Researcher: The target is a helix-turn-helix transcriptional regulator from Eubacteriales.

Target sequence: MTYNDNIKRLREQHGMSQAEVANAIGVSKAAVCGWELGNKTLSIANLCCLADLFLVTTDEILGRRSK

Starting nanobody sequence: EVQLQASGGGLVQAGGSLRLSCAASGRTSDIFMMAWFRQAPGKEREFVTAIFWSSGSTSYTDSVKGRFTISRDNAKNTVYLEMNSLKPEDTAVYYCATNTAIRDGGGGIKGYDVYWGQGTQVTVSS

Folding the sequences together gives this model.
């Protein structure tokens, strides 16, 4: 899934471990791992929080770029 | 609310150096990270580098590693971007950005507020 690869890319780009992201947005490490593997769906609230954490748009996480 | 003031851009020859700064003012208590992004003409805004406020850990996009260095002055709530060995491909408007943690009353993180500075133009001529 596009967003699982984008979450992993953004996390690594910012030099964060899965545990650090989990702590920063108040979820379990297992949730972050599940998103990156494509095994778990991402809630709207967590999508928004990840976007704000990584200083990107929700569209960038979702892989929905406007021209 | 946080205000960001970026400065230090300009015109420089390829191989040259510039130093950008970004000062945060206002409600700066809960800064989580300060970062630089850039946007070249006709391209999407892209991540350049970030520094985590409490730990000082840094990260860089691959194209600038070894050439750019981010640093901070916590007393002044300011980050610096030292840009060396500049290439024409580095030509862009550079933006600083920050996020601040929003806490619930129990000390947990509820989310983040995001703030962007005005861009500063960097032009690298060949």
């Amino acid at each position: 899934m596009t967003y699982n690869d984008n979450i992993k890319r953004l996390r690594e780009q910012h030099g964060m471990s899965q545990a650090e992201v989990a702590n920063a947005i108040g979820v379990s490490k297992a949730a972050v791992c599940g998103w990156e593997l494509g095994n778990k769906t991402l809630s709207i609230a967590n999508l928004c929080c990840l976007a704000d954490l990584f200083l990107v748009t929700t569209d960038e996480i979702l892989g929905r770029r406007s021209k | 609310e946080v205000q960001l003031q970026a400065s230090g851009g300009g015109l420089v020859q390829a191989g040259g150096s510039l130093r950008l700064s970004c000062a945060a003012s206002g409600r700066t208590s809960d800064i989580f990270m300060m970062a630089w992004f850039r946007q070249a003409p006709g391209k999407e805004r892209e991540f350049v580098t970030a520094i985590f406020w409490s730990s000082g850990s840094t990260s860089y996009t691959d194209s600038v590693k070894g050439r750019f260095t981010i640093s901070r002055d916590n007393a002044k709530n300011t980050v610096y971007l030292e840009m060396n060995s500049l290439k024409p491909e580095d030509t862009a408007v550079y933006y600083c950005a920050t996020n601040t943690a929003i806490r619930d009353g129990g000390g947990g993180i509820k989310g983040y507020d995001v703030y962007w500075g005005q861009g500063t133009q960097v032009t690298v001529s060949s």

Modeller: All structures and binding effects here are model predictions, so experiments might show something different.

Researcher: What does Asn99Leu/Val114Asn, in the binder's CDR3, do?

Modeller: It makes a far poorer predicted binder. Asn99 hydrogen-bonds to the backbone of target Asp52 and Leu53 and touches Leu55, while Val114 rests against target Asp52 and Leu55. The variant has no reliable placement. Leucine cannot make those bonds and asparagine is more polar than valine, so either change could be responsible.

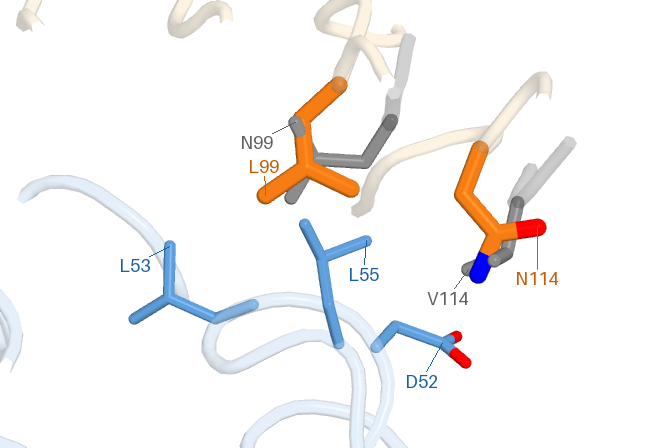
Asn99Leu/Val114Asn near target Asp52, Leu53 and Leu55, with old side chains gray, new ones orange and target residues blue. Dashes in these pictures mark polar contacts in a single prediction; the text goes by what most predictions agree on, which may be fewer bonds.

Researcher: Back on the starting design, what about Phe52Leu/Tyr112Ile, in CDR2 and CDR3?

Modeller: That variant is inferior by the score. Leu52 keeps phenylalanine's contact with target Met16 but loses His14. Ile112 still touches target Asp52 and Leu53, but gives up tyrosine's contacts with Ala24 and Cys49 and its hydrogen bond to the Ala24 backbone. The smaller side chains seem to lack reach.

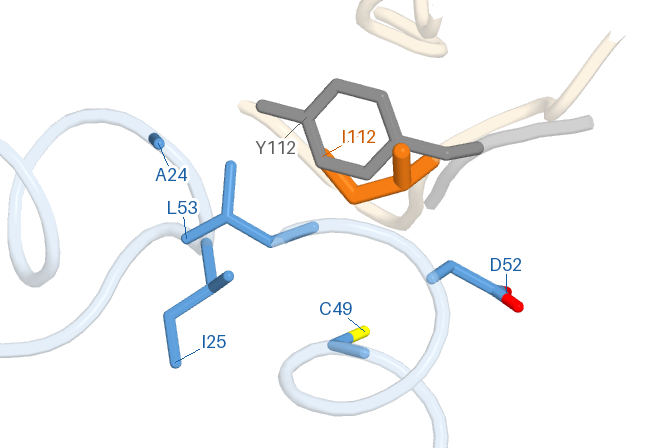
Tyr112Ile beside target Ala24, Cys49, Asp52 and Leu53.

Researcher: And Phe32Leu/Ala97Glu, in CDR1 and CDR3?

Modeller: By the model, it is much less likely to bind. Phe32 lies against target Ala24 and Leu53, and Ala97 just grazes target Leu55. The new contacts are uncertain, but a lost ring or a charge beside that leucine could each be costly.

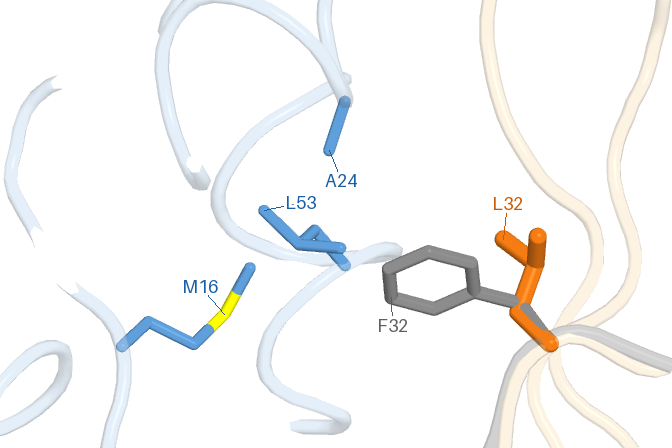
Phe32Leu overlaid on the earlier pose, near target Met16, Ala24 and Leu53.

Researcher: How does Asn99Asp fare alone?

Modeller: It is far inferior by the score, and no dependable complex emerges. Aspartate has nearly asparagine's shape but lacks its hydrogen-bond donor, which the target backbone probably needs here. It also brings negative charge close to target Asp52.

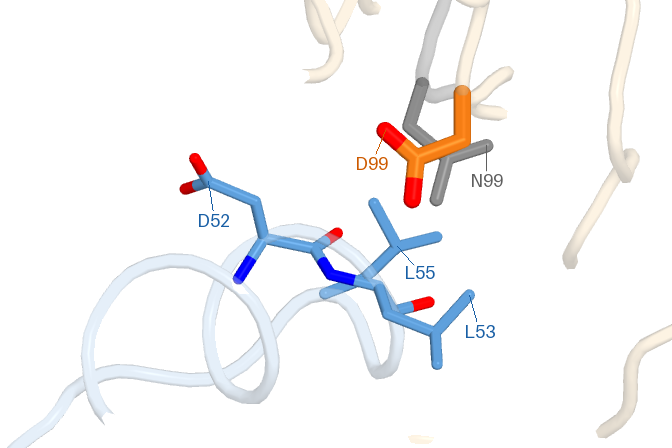
Asn99Asp beside target Asp52, Leu53 and Leu55.

Researcher: What about Asn99Pro?

Modeller: This is a much poorer predicted binder, whose position on the target is unresolved. Proline cannot donate hydrogen bonds to the target backbone either, and its ring may distort CDR3.

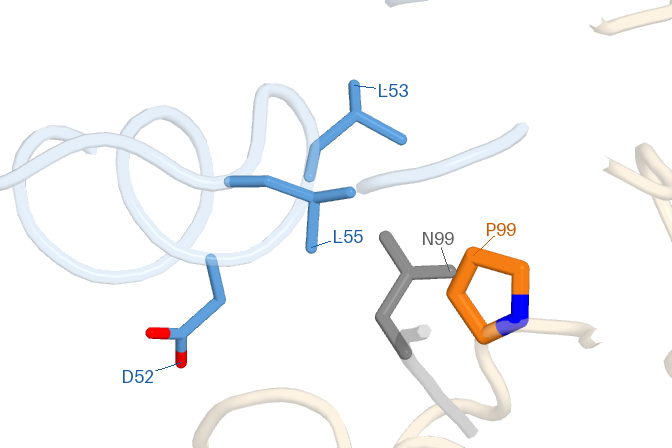
Asn99Pro with target Asp52, Leu53 and Leu55.

Researcher: What happens with Ile109Met/Val114Lys, both in CDR3?

Modeller: Binding becomes far less likely, by the model. Ile109 originally touches target Ala24, but the variant cannot be placed with confidence. Lysine at 114 might pair with target Asp52, yet may suit neighbouring Leu55 less than valine does. The two changes' effects cannot be separated.

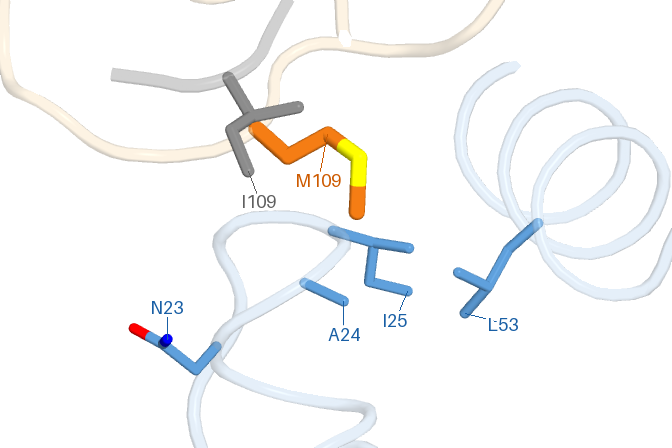
Ile109Met overlaid on the earlier pose, near target Asn23, Ala24, Ile25 and Leu53.

Researcher: And Ala97Tyr by itself?

Modeller: By the score it is greatly inferior, with no trustworthy arrangement. Alanine only brushes target Leu55, but the surrounding space may be too tight for a ring. The earlier glutamate variant fits that reading too.

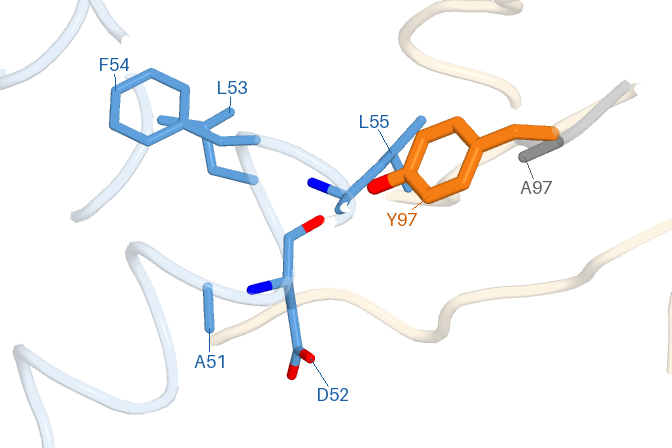
Ala97Tyr overlaid on the earlier pose, near target Asp52, Phe54 and Leu55.

Researcher: What does Phe52Trp do in the binder's CDR2?

Modeller: It gives a poorer predicted binder. Like leucine, tryptophan keeps target Met16 and loses His14. Since both a smaller and a larger side chain do this, shape probably matters more than reach.

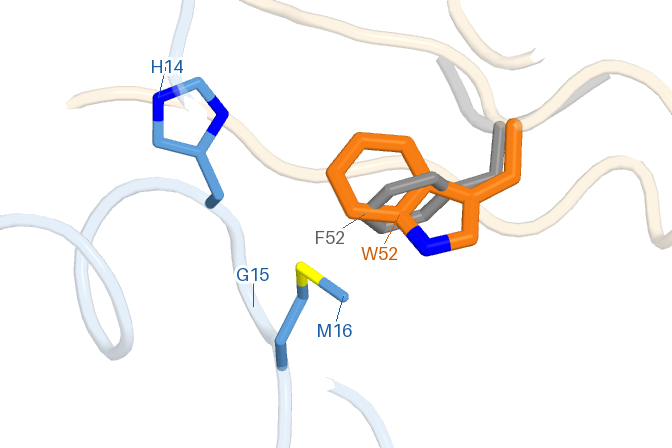
Phe52Trp beside target His14, Gly15 and Met16.

Researcher: How about Phe52His/Val114Leu?

Modeller: The model makes it less likely to bind and leaves its contacts unclear. Histidine offers a more polar ring to target His14 and Met16, while leucine branches differently from valine beside target Asp52 and Leu55. Either could loosen the fit.

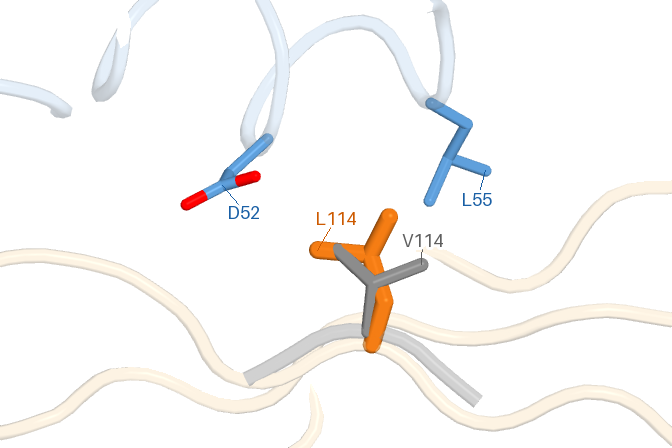
Val114Leu beside target Asp52 and Leu55.

Researcher: And Val114Phe alone?

Modeller: That is a far poorer predicted binder, without a settled position. Phenylalanine is hydrophobic like valine, so I suspect its bulk is the problem against target Asp52 and Leu55.

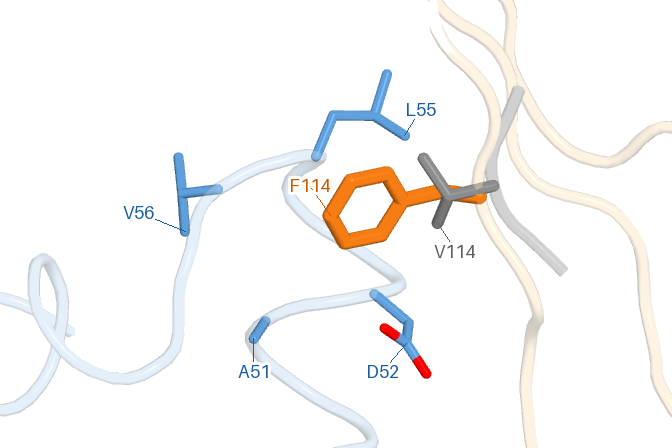
Val114Phe among target Ala51, Asp52, Leu55 and Val56.

Researcher: What does Tyr112Ile do with the binder's Phe52 left in place?

Modeller: It is inferior by the score, so this change carries a cost of its own. The placement is uncertain this time, but isoleucine lacks the ring and hydroxyl that presumably let tyrosine reach target Cys49 and the Ala24 backbone.

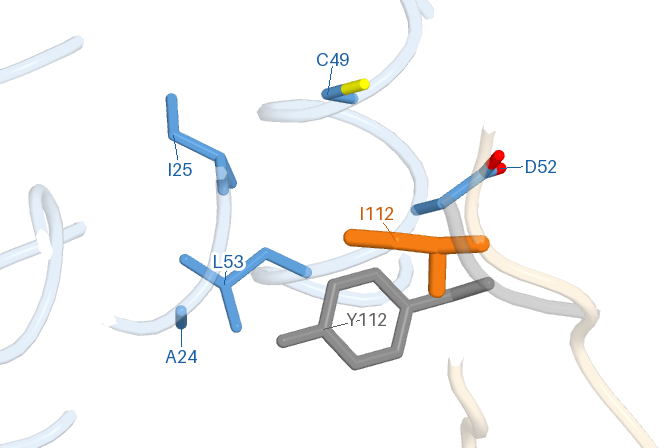
Tyr112Ile with target Ala24, Cys49, Asp52 and Leu53.

Researcher: What about its CDR3 neighbour, with Gly111Val?

Modeller: The variant is much less likely to bind, by the model. Gly111 makes only glancing contact with target Cys49, and valine yields no convincing complex. It may crowd that spot or prevent a backbone bend that glycine allows.

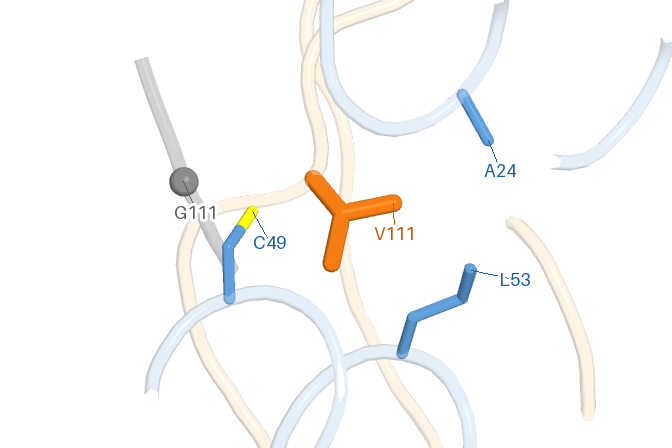
Gly111Val overlaid on the earlier pose, near target Ala24, Cys49 and Leu53.

Researcher: How does Ser59Asp/Thr98Asp, in CDR2 and CDR3, come out?

Modeller: Far inferior by the score. Ser59 hydrogen-bonds to the backbone of target Gln13 and touches His14, while Thr98 skims target Leu55. Where the aspartates end up is unclear, though partly burying either charge could be unfavorable.

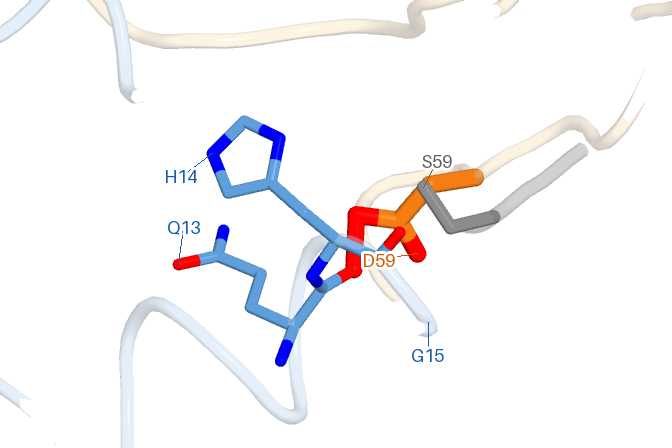
Ser59Asp beside target Gln13, His14 and Gly15.

Researcher: And Phe32Gly/Phe52Met?

Modeller: It is a poorer predicted binder, so the starting sequence remains the working design. Gly32 loses the contacts with target Ala24 and Leu53, and Met52 keeps target Met16 but not His14. Both losses may contribute.

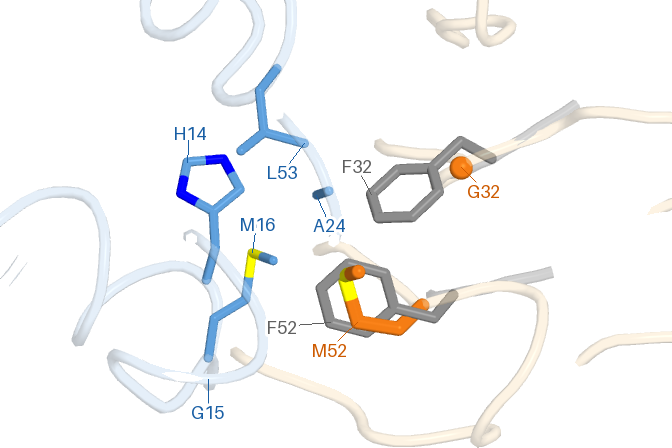
Phe32Gly/Phe52Met with target His14, Met16, Ala24 and Leu53.

Researcher: What comes of Ala101Met/Lys110Arg, in CDR3?

Modeller: This variant is superior by the score and becomes the working design. Neither position touches the target consistently, before or after, and binder Phe32 loses its contact with target Ala24. The contacts don't explain the gain.

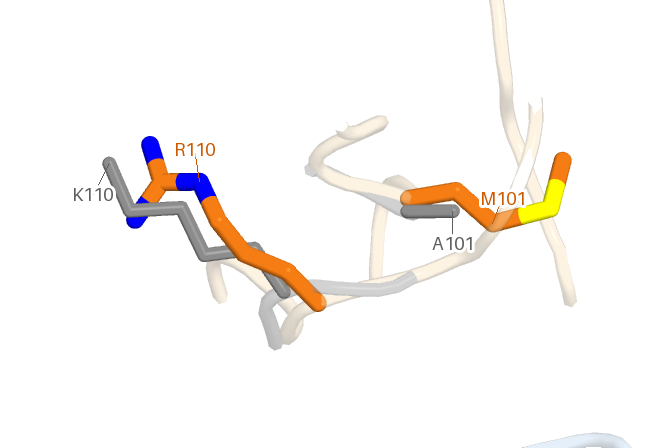
Ala101Met/Lys110Arg, with no target residue close enough to draw.

Researcher: On that background, what does Met33Lys do in CDR1?

Modeller: It makes a better predicted binder and is carried forward. Methionine rests against target His14 and Leu55, whereas lysine hydrogen-bonds to target His14 and the Leu53 backbone. A similarly long chain tipped with a donor seems to satisfy polar groups that methionine cannot. Binder Ser59 also picks up the bond to the target Gln13 backbone seen in the starting design.

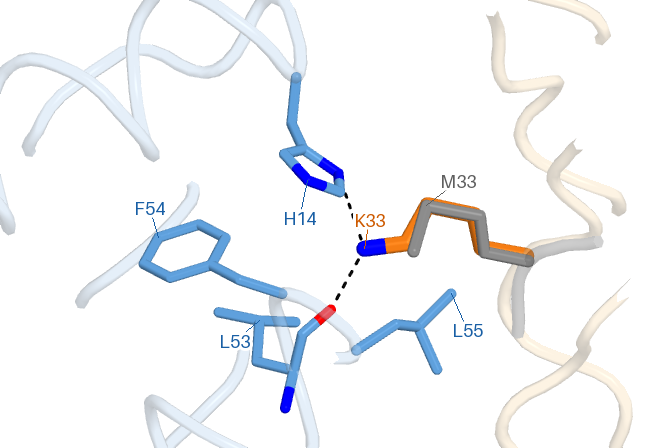
Met33Lys among target His14, Leu53, Phe54 and Leu55.

Researcher: From there, what about Lys33Gln/Tyr112Lys?

Modeller: By the model, binding is far less likely, and the geometry is unreliable. Glutamine may be too short to bridge target His14 and Leu53, and Lys112 lacks the ring that lies against target Ala24, Cys49 and Leu53. Neither change can be singled out.

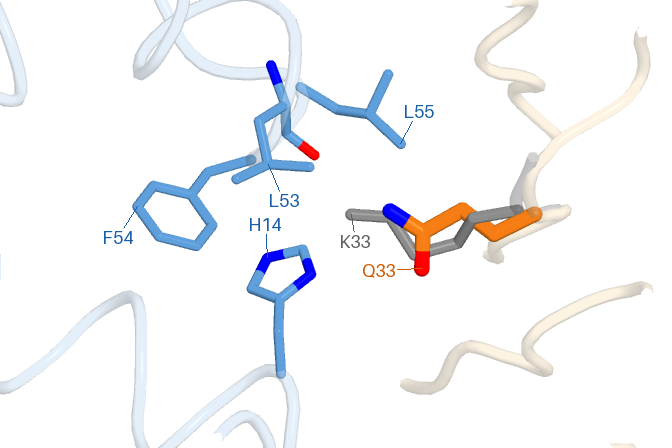
Lys33Gln overlaid on the earlier pose, near target His14, Leu53 and Leu55.

Researcher: And Ala50Asn, in the working design's CDR2?

Modeller: It is more likely to bind, by the model, and the change is kept. Alanine has no lasting target contact, while asparagine hydrogen-bonds to target His14. That added polar partner plausibly explains the gain.

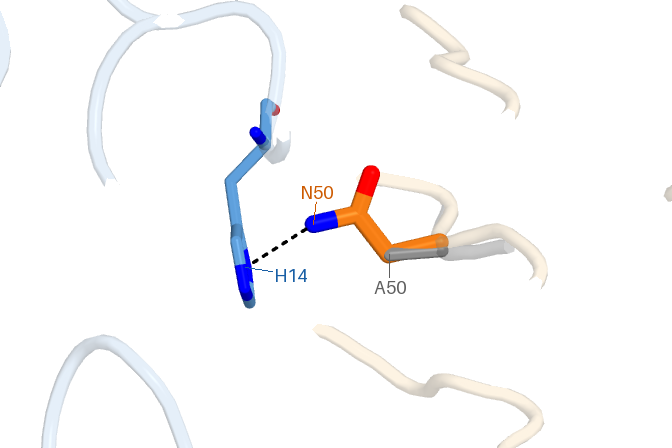
Ala50Asn beside target His14.

Researcher: With that in place, what does Asn99Phe do?

Modeller: The result is a much poorer predicted binder with no well-defined placement. As with leucine, aspartate and proline, the likely cause is losing asparagine's bonds to the backbone of target Asp52 and Leu53, here perhaps with crowding too.

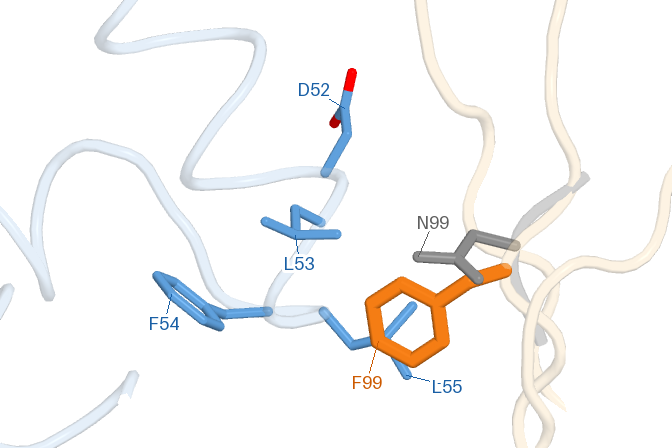
Asn99Phe overlaid on the earlier pose, near target Asp52, Leu53 and Leu55.

Researcher: Which design is best overall?

Modeller: The one carrying Met33Lys/Ala50Asn/Ala101Met/Lys110Arg, a far better predicted binder than the starting nanobody.

Its sequence is: EVQLQASGGGLVQAGGSLRLSCAASGRTSDIFKMAWFRQAPGKEREFVTNIFWSSGSTSYTDSVKGRFTISRDNAKNTVYLEMNSLKPEDTAVYYCATNTMIRDGGGGIRGYDVYWGQGTQVTVSS

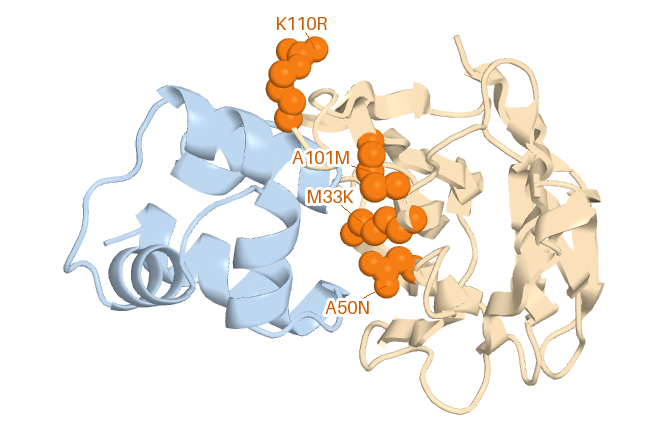
The final complex, with the target pale blue, the binder pale orange and side chains that differ from the start as orange spheres.

Researcher: So what does this target want from a binder?

Modeller: The predictions favor well-placed hydrogen bonds to its backbone and to its His14. Binder Asn99 bonds to the backbone of target Asp52 and Leu53, Tyr112 to that of target Ala24, and Ser59 to that of target Gln13 and Gly15. Binder Lys33 and Asn50 both engage target His14, with the lysine also reaching the Leu53 backbone.

Around those bonds, they favor closely fitted hydrophobic side chains. Target Leu55 is met by the binder's compact Val114 and framework Phe37 and Trp116. The binder's Phe32 covers target Leu53, its Phe47 covers target Gln13 and His14, and its Phe52 ends up on target Met16 alone. Framework Glu44 adds a salt bridge to target Arg65, though no variant tests the framework contacts.

On the binder, the predictions argue against replacing Asn99, adding bulk at 97, 111 or 114, and exchanging the rings of Phe52 or Tyr112. Every variant adding an acidic residue also fares much worse, although only Asn99Asp isolates such a change.